Scientist: The target is an SgcJ/EcaC family oxidoreductase from Streptomyces phaeochromogenes: MGSAGSALPQLKRLIQRQADAWNRGDGTAFANTYAEDAEFITFDGTHLRGRPEMARNFQIYFDHYTKGTRLVFTKVPVTLRYPTPTTAVMITNGCVANPGEPECRPDSHSVQTYVAAHRERGWELVSFQNTRVQNLLPPPRT

The starting design is a 65-residue minibinder: SLAQIEFALKHPVMKKQLQRAMDRGARETQLYIERSGGKATDEDIREYARMAFERALNDFHHNLI

Modelled complex:
Amino acid sequence: MGSAGSALPQLKRLIQRQADAWNRGDGTAFANTYAEDAEFITFDGTHLRGRPEMARNFQIYFDHYTKGTRLVFTKVPVTLRYPTPTTAVMITNGCVANPGEPECRPDSHSVQTYVAAHRERGWELVSFQNTRVQNLLPPPRT
Amino acid sequence: SLAQIEFALKHPVMKKQLQRAMDRGARETQLYIERSGGKATDEDIREYARMAFERALNDFHHNLI
């Protein structure tokens, strides 16, 4: 189980591929950054299981909802831990920018948890969950 | 947009996400009413509901992942 170095370089390449796939609207390429058996949980609790389901649903999102936007990782990593020599947990920060805008939408800031496993082909992403950063709604007037 | 809502109604995963957005708005409004302890006026409730549903639908339209 040699640690062929830190997982961070491989994980950074995987999430750069995710951003690239998002930015060109390629659902299959996005899903291919995950292991075949990976599980993906959206900010609202939608649970996609396995690469084929992920690819289909990512393609719908890219075609109909996020077209033209850019996925931006603003901090990689926030945290990187190894509960075992073959398991990594990485926290990142990210957001989404509208077409032609240099900055992210203020309401798109989010925190990601990735779980990766070291397998025969290196580090693979096996689980993902996204949490949106949201302020409480204003209190009622007095 | 209306087009995105119409599309979502025809696709099982997207329809569920739209329903969750509506449920979030309703749940946030109900929690507000409960936390007010009976002190919120009808106008307070309407304004809070407007804000809660607007945010939930904005997330559906723009921040799905």
């Amino acid at each position: 189980m040699g640690s062929a170095g830190s997982a961070l370089p491989q994980l950074k390449r995987l999430i750069q591929r995710q951003a690239d796939a998002w930015n060109r609207g390629d659902g299959t390429a996005f899903a291919n950054t995950y292991a075949e058996d990976a599980e993906f949980i959206t900010f609202d609790g939608t649970h996609l299981r396995g690469r084929p389901e992920m690819a289909r649903n990512f393609q719908i999102y890219f075609d109909h909802y996020t077209k033209g936007t850019r996925l931006v990782f603003t901090k990689v990593p926030v945290t990187l831990r190894y509960p075992t020599p073959t398991t990594a947990v990485m926290i990142t920060n990210g957001c989404v920018a509208n077409p032609g805008e240099p900055e992210c939408r203020p309401d798109s800031h989010s925190v990601q948890t990735y779980v990766a496993a070291h397998r025969e082909r290196g580090w693979e992403l096996v689980s993902f969950q996204n949490t949106r950063v949201q302020n409480l709604l204003p209190p009622p007037r007095t | 947009s209306l087009a995105q809502i119409e599309f979502a109604l025809k696709h099982p995963v997207m329809k569920k996400q739209l329903q969750r957005a509506m449920d979030r708005g309703a749940r946030e409004t109900q929690l507000y009413i409960e936390r007010s302890g009976g002190k919120a006026t009808d106008e307070d409730i309407r304004e809070y509901a407007r804000m809660a549903f607007e945010r939930a639908l904005n997330d559906f339209h723009h921040n799905l992942i």

How does it sit?

Colleague: Its first two helices lie against target I60, Y61, H64 and Y65, and the second also reaches target D44 and T46. The third follows the target's R132 to P138 stretch, while the binder's terminal I65 nestles against target W22, F40 and Y61. All structures and binding effects here come from evaluating computed models, not from measurement.

Scientist: After L64→P, does the binder hold the target more or less avidly?

Colleague: More avidly, the prediction says, so this becomes the working design. Like leucine, proline rests on target Y61 and Y65, and neighbouring binder N63 trades a hydrogen bond to target R105 for a backbone one to R132. Proline may stiffen the tail in a useful shape.

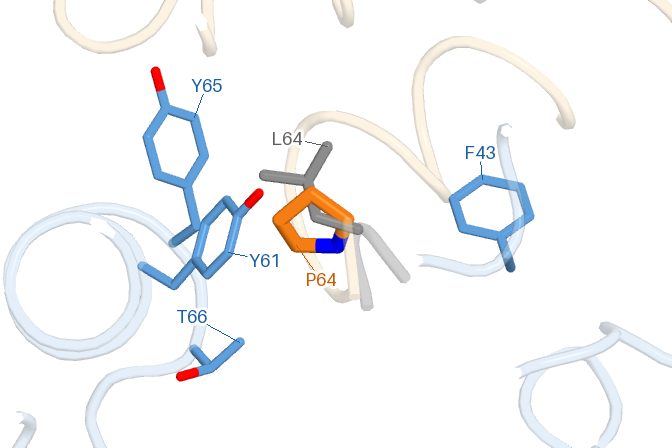
L64→P near target Y61 and Y65, with the old side chain gray, the new one orange and target residues blue. Each close-up shows one of several predicted models, with close polar atoms joined by dashes; the text counts only contacts that most of the models share.

Scientist: Does H62→L leave binding intact?

Colleague: No, predicted binding is badly impaired. Leucine keeps the backbone hydrogen bond to target R105 and adds packing against R105 and D107. A greasy side chain may suit those charged neighbours poorly.

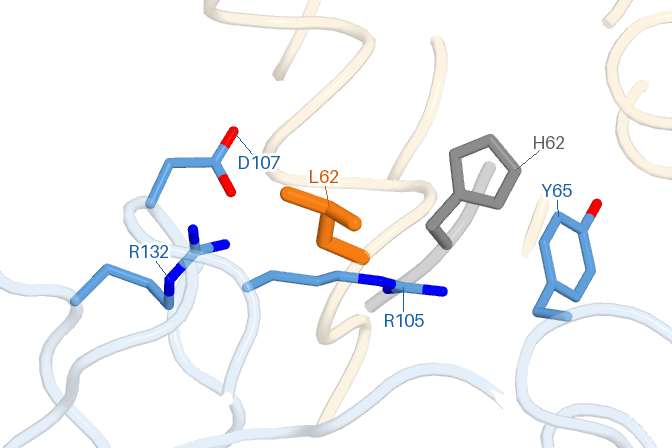
H62→L beside target R105, D107 and R132.

Scientist: Does R24→V/H62→Q/N63→D/P64→Y compromise recognition?

Colleague: Yes, severely in the model, which finds no reliable placement. The original residues touch target F43, R105, R132, Y61 and Y65, but the blame cannot be divided among four changes.

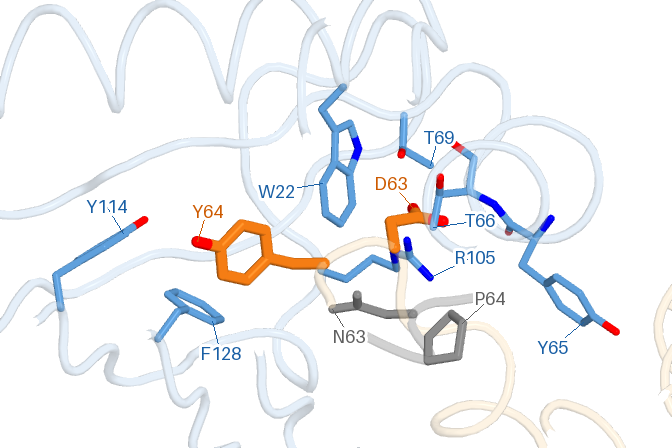
P64→Y and N63→D laid onto the earlier design's pose, near target W22, Y65 and R105.

Scientist: Would the Y48→I variant bind better or worse than the working design?

Colleague: Neither; it is predicted to be about the same, and tyrosine stays. Isoleucine keeps target P140 but loses L137, suggesting that this position can spare that contact.

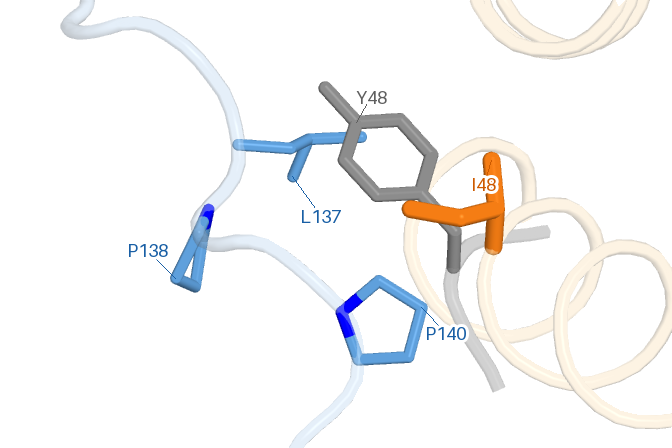
Y48→I beside target L137, P138 and P140.

Scientist: Would R20→W make the binder better?

Colleague: Probably not; it looks far worse, with no dependable modelled arrangement. Arginine lies against target D44 and hydrogen-bonds to T46. A bulky, uncharged ring is probably a poor substitute at this acidic, polar edge.

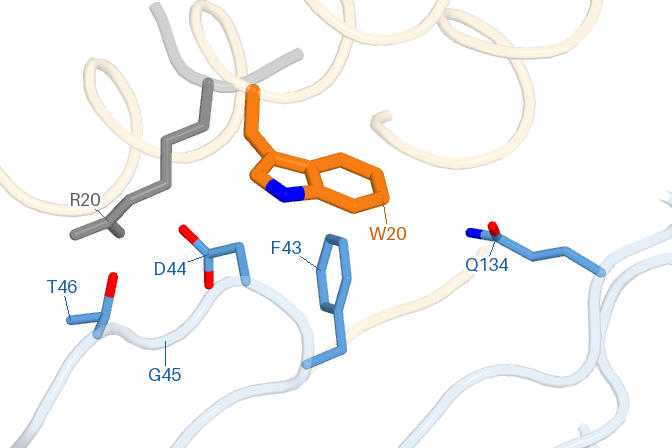
R20→W near target F43, D44 and T46.

Scientist: After F7→M/Q17→Y/R20→M/N63→D, is binding more or less avid?

Colleague: Much less, by prediction, and the binder's placement becomes uncertain. In the working design, F7 covers target I60 and H64, N63 meets target R132, and Q17 and R20 supply hydrogen bonds to target D44, Y61 and T46. Disturbing those bonds may hurt, though no change is tested alone.

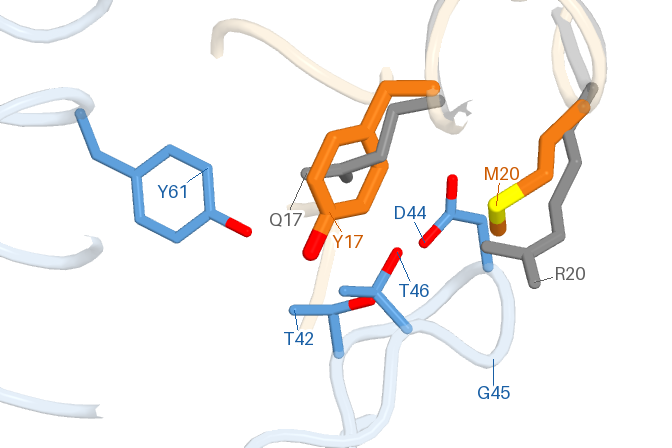
Q17→Y and R20→M laid onto the earlier design's pose, near target D44, T46 and Y61.

Scientist: Does M51→D leave binding intact?

Colleague: No, it impairs computed binding. Methionine leans on target L137, whereas aspartate finds no lasting partner. A short, charged side chain seems ill suited to this nonpolar loop, and a new salt bridge from binder E47 to target R141 does not compensate.

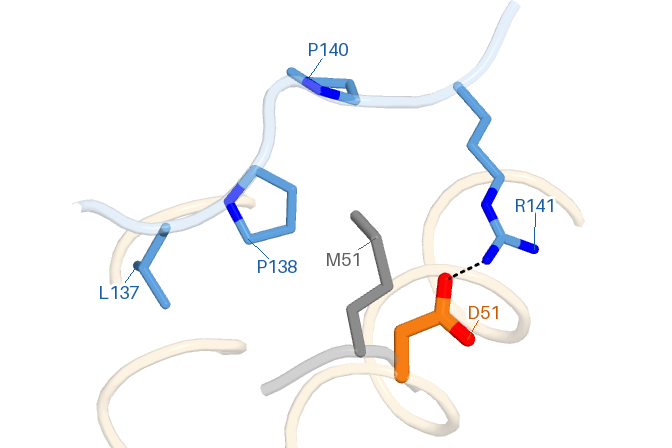
M51→D near target L137, P138 and R141.

Scientist: Does R24→T compromise recognition?

Colleague: Yes, predicted recognition suffers greatly. Arginine reaches target F43, while threonine makes no consistent contact, and binder M51, R55 and H62 each lose an interaction. Length may matter, although this is a large drop for the contacts lost.

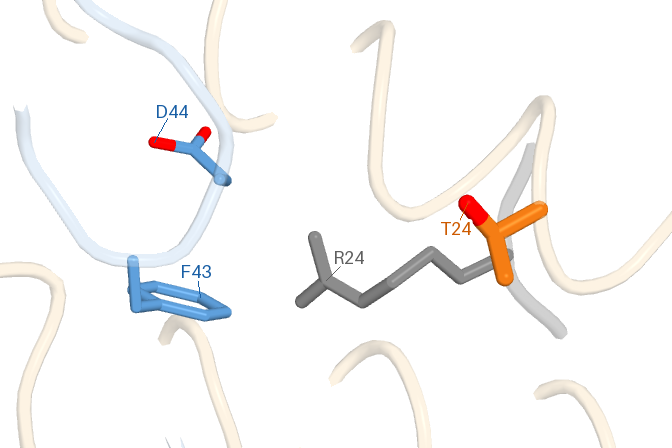
R24→T beside target F43 and D44.

Scientist: With D44→R on the binder, would binding be better or worse?

Colleague: About the same, by prediction, so the change is not kept. Aspartate only grazes target P140 and T142. Arginine settles against P140, apparently adding little.

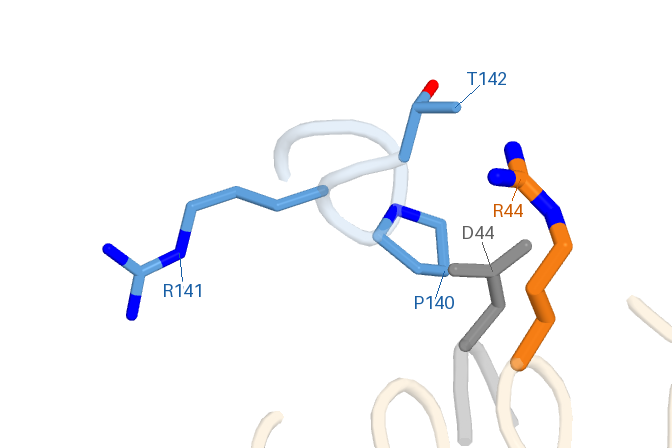
Binder D44→R near target P140, R141 and T142.

Scientist: Would D59→M make the binder better?

Colleague: Probably not; modelled binding looks unchanged, and aspartate stays. It forms a salt bridge with target R132 and a hydrogen bond to Q134, but sits near the similarly charged D107. Methionine simply packs against target F43, R132 and Q134, so lost attraction and relieved repulsion may cancel.

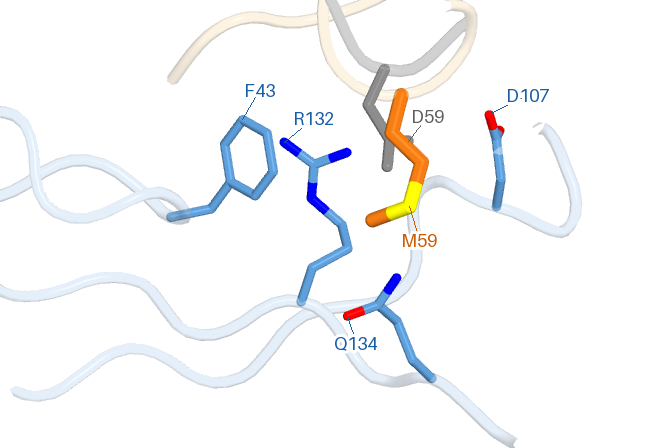
D59→M among target F43, D107, R132 and Q134.

Scientist: After R55→Q, does it bind more or less avidly?

Colleague: Less avidly, the model suggests. Both residues hydrogen-bond to the backbone of target N135, but only arginine also lies along Q134 and L137. Its long stem probably contributes alongside its polar tip.

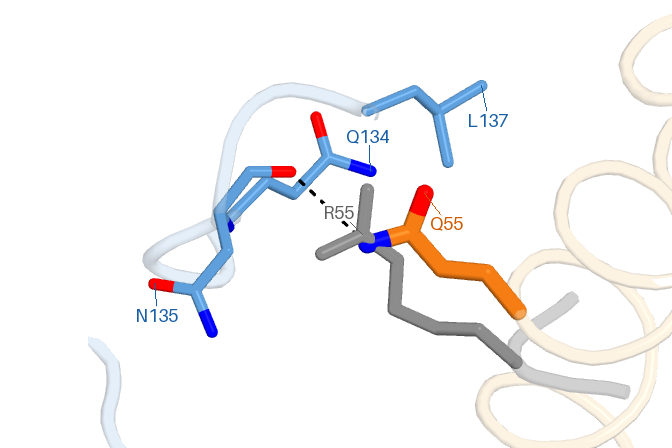
R55→Q beside target Q134, N135 and L137.

Scientist: Does R20→Y/R55→L/D59→E/F60→Y leave binding intact?

Colleague: No, expected binding falls sharply, and no convincing complex emerges. The replaced residues make polar links to target T46, N135, R132 and Q134, and pack against Y65. This round cannot show which substitution matters most.

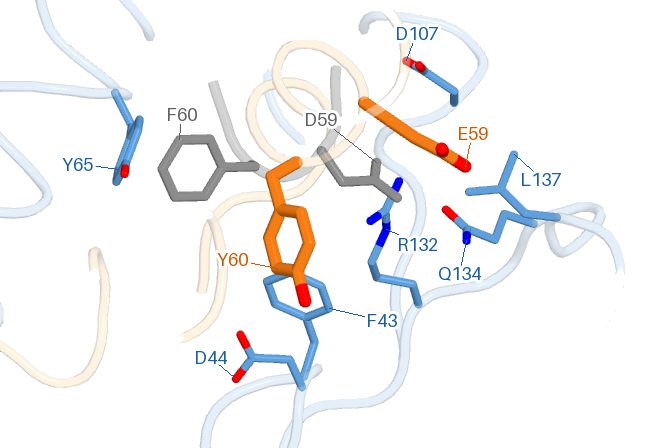
D59→E and F60→Y near target F43, Y65, R132 and Q134.

Scientist: Does Y32→M compromise recognition?

Colleague: Yes, it is predicted to weaken. Both side chains touch target P140, so the direct contacts do not explain it. Perhaps a flat ring fits against proline better than a flexible chain does.

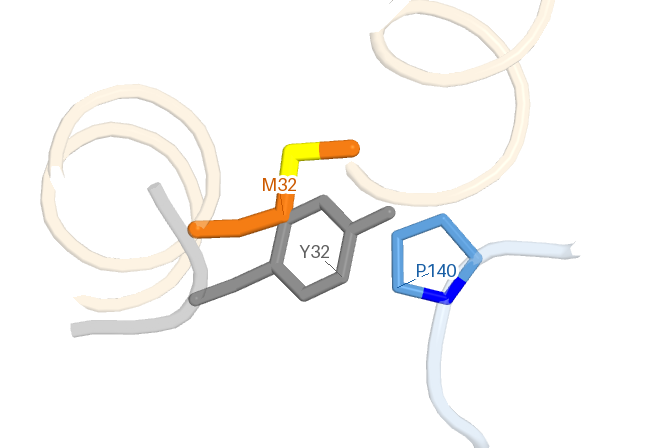
Y32→M beside target P140.

Scientist: Would the F7→V variant bind better or worse than the working design?

Colleague: Better, by prediction, and it joins P64 in the working design. Phenylalanine touches target I60 and H64, while valine touches H64 and Y65. Binder A8 gains a backbone hydrogen bond to target Y65, although binder D59 loses its salt bridge. The smaller residue may let the first helix settle closer.

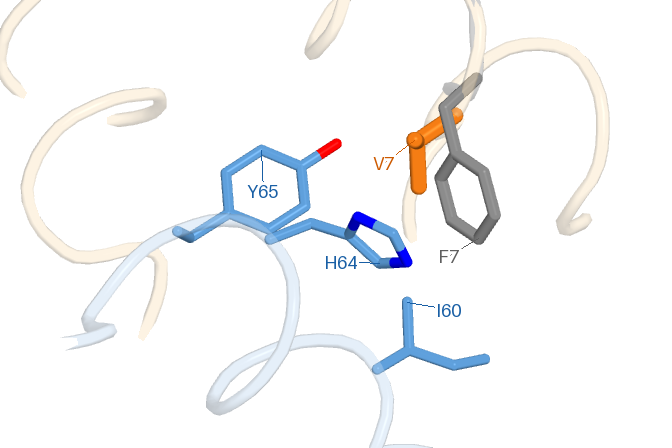
F7→V near target I60, H64 and Y65.

Scientist: Would M51→R/H61→L/H62→N/I65→F make the binder better?

Colleague: Probably, yes; computed binding improves, and all four are kept. Binder F65 retains isoleucine's contacts and adds target F30, F58, F62 and T66, apparently filling an aromatic pocket more fully. Where methionine now rests on target P138, R51 hydrogen-bonds to that residue's backbone and lies against target L137. Binder position 61 still only brushes target Y65, and position 62 exchanges packing on target R105 for a backbone hydrogen bond. Pocket filling is a plausible explanation, but no change is isolated.

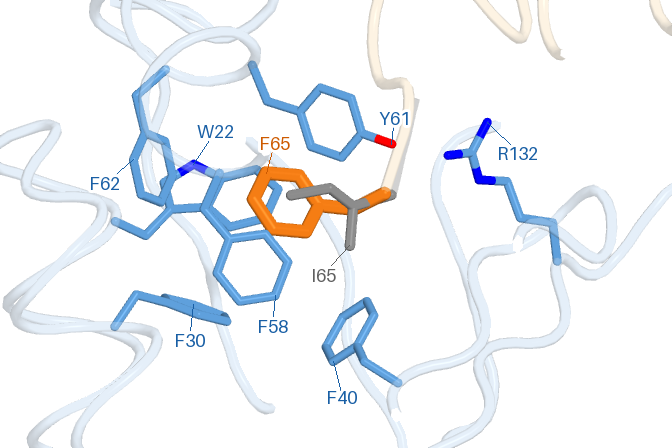
I65→F among target W22, F30, F40, F58, Y61 and F62.

Scientist: After F60→Y, is binding more or less avid?

Colleague: Less avid, in the prediction. Phenylalanine rests on target Y65, whereas tyrosine meets target F43 and D44 and the binder shifts. Binder M14 and Q17 lose packing too, so the added hydroxyl may be hard to accommodate in the previous arrangement.

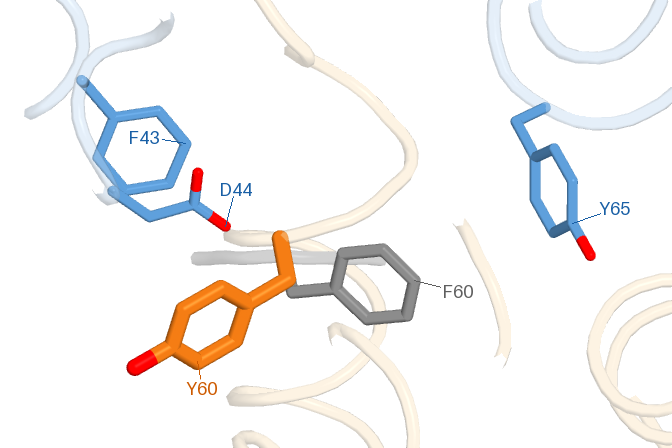
F60→Y near target F43, D44 and Y65.

Scientist: Which design is best overall?

Colleague: The one carrying F7→V/M51→R/H61→L/H62→N/L64→P/I65→F. It has a confidently modelled interface and is predicted to bind far better than the start: SLAQIEVALKHPVMKKQLQRAMDRGARETQLYIERSGGKATDEDIREYARRAFERALNDFLNNPF

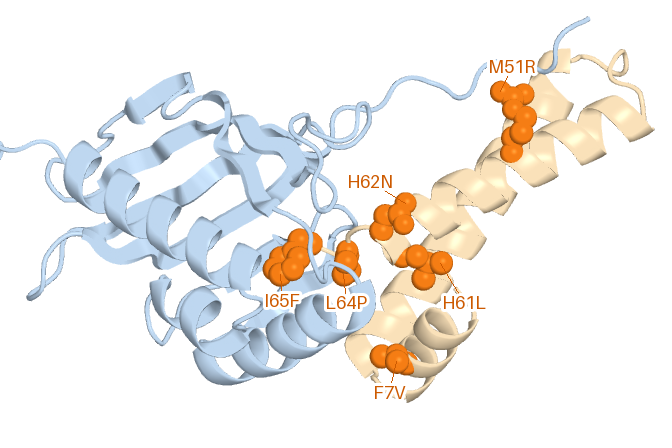
The whole final complex, with the target pale blue, the binder pale orange and side chains that differ from the start as orange spheres.

Scientist: What does this target want from a binder?

Colleague: The predictions favor a tail with proline at 64 and, as part of a combined change, phenylalanine at 65 in the aromatic pocket, its backbone bonded to target F43 and N130. Around target Y65, they favor nonpolar binder residues: compact V7, with M14 and F60 retained. Binder Q17 and R20 provide polar partners for target D44 and T46. Along the target's N135 to P140 loop, the models favor long side chains at binder 51 and 55 and a ring at 32.

Binder positions 44, 48 and 59 tolerate the single changes tried. The predictions argue against tryptophan at 20, threonine in place of R24, aspartate at 51, glutamine at 55, methionine at 32, tyrosine at 60 and leucine at 62.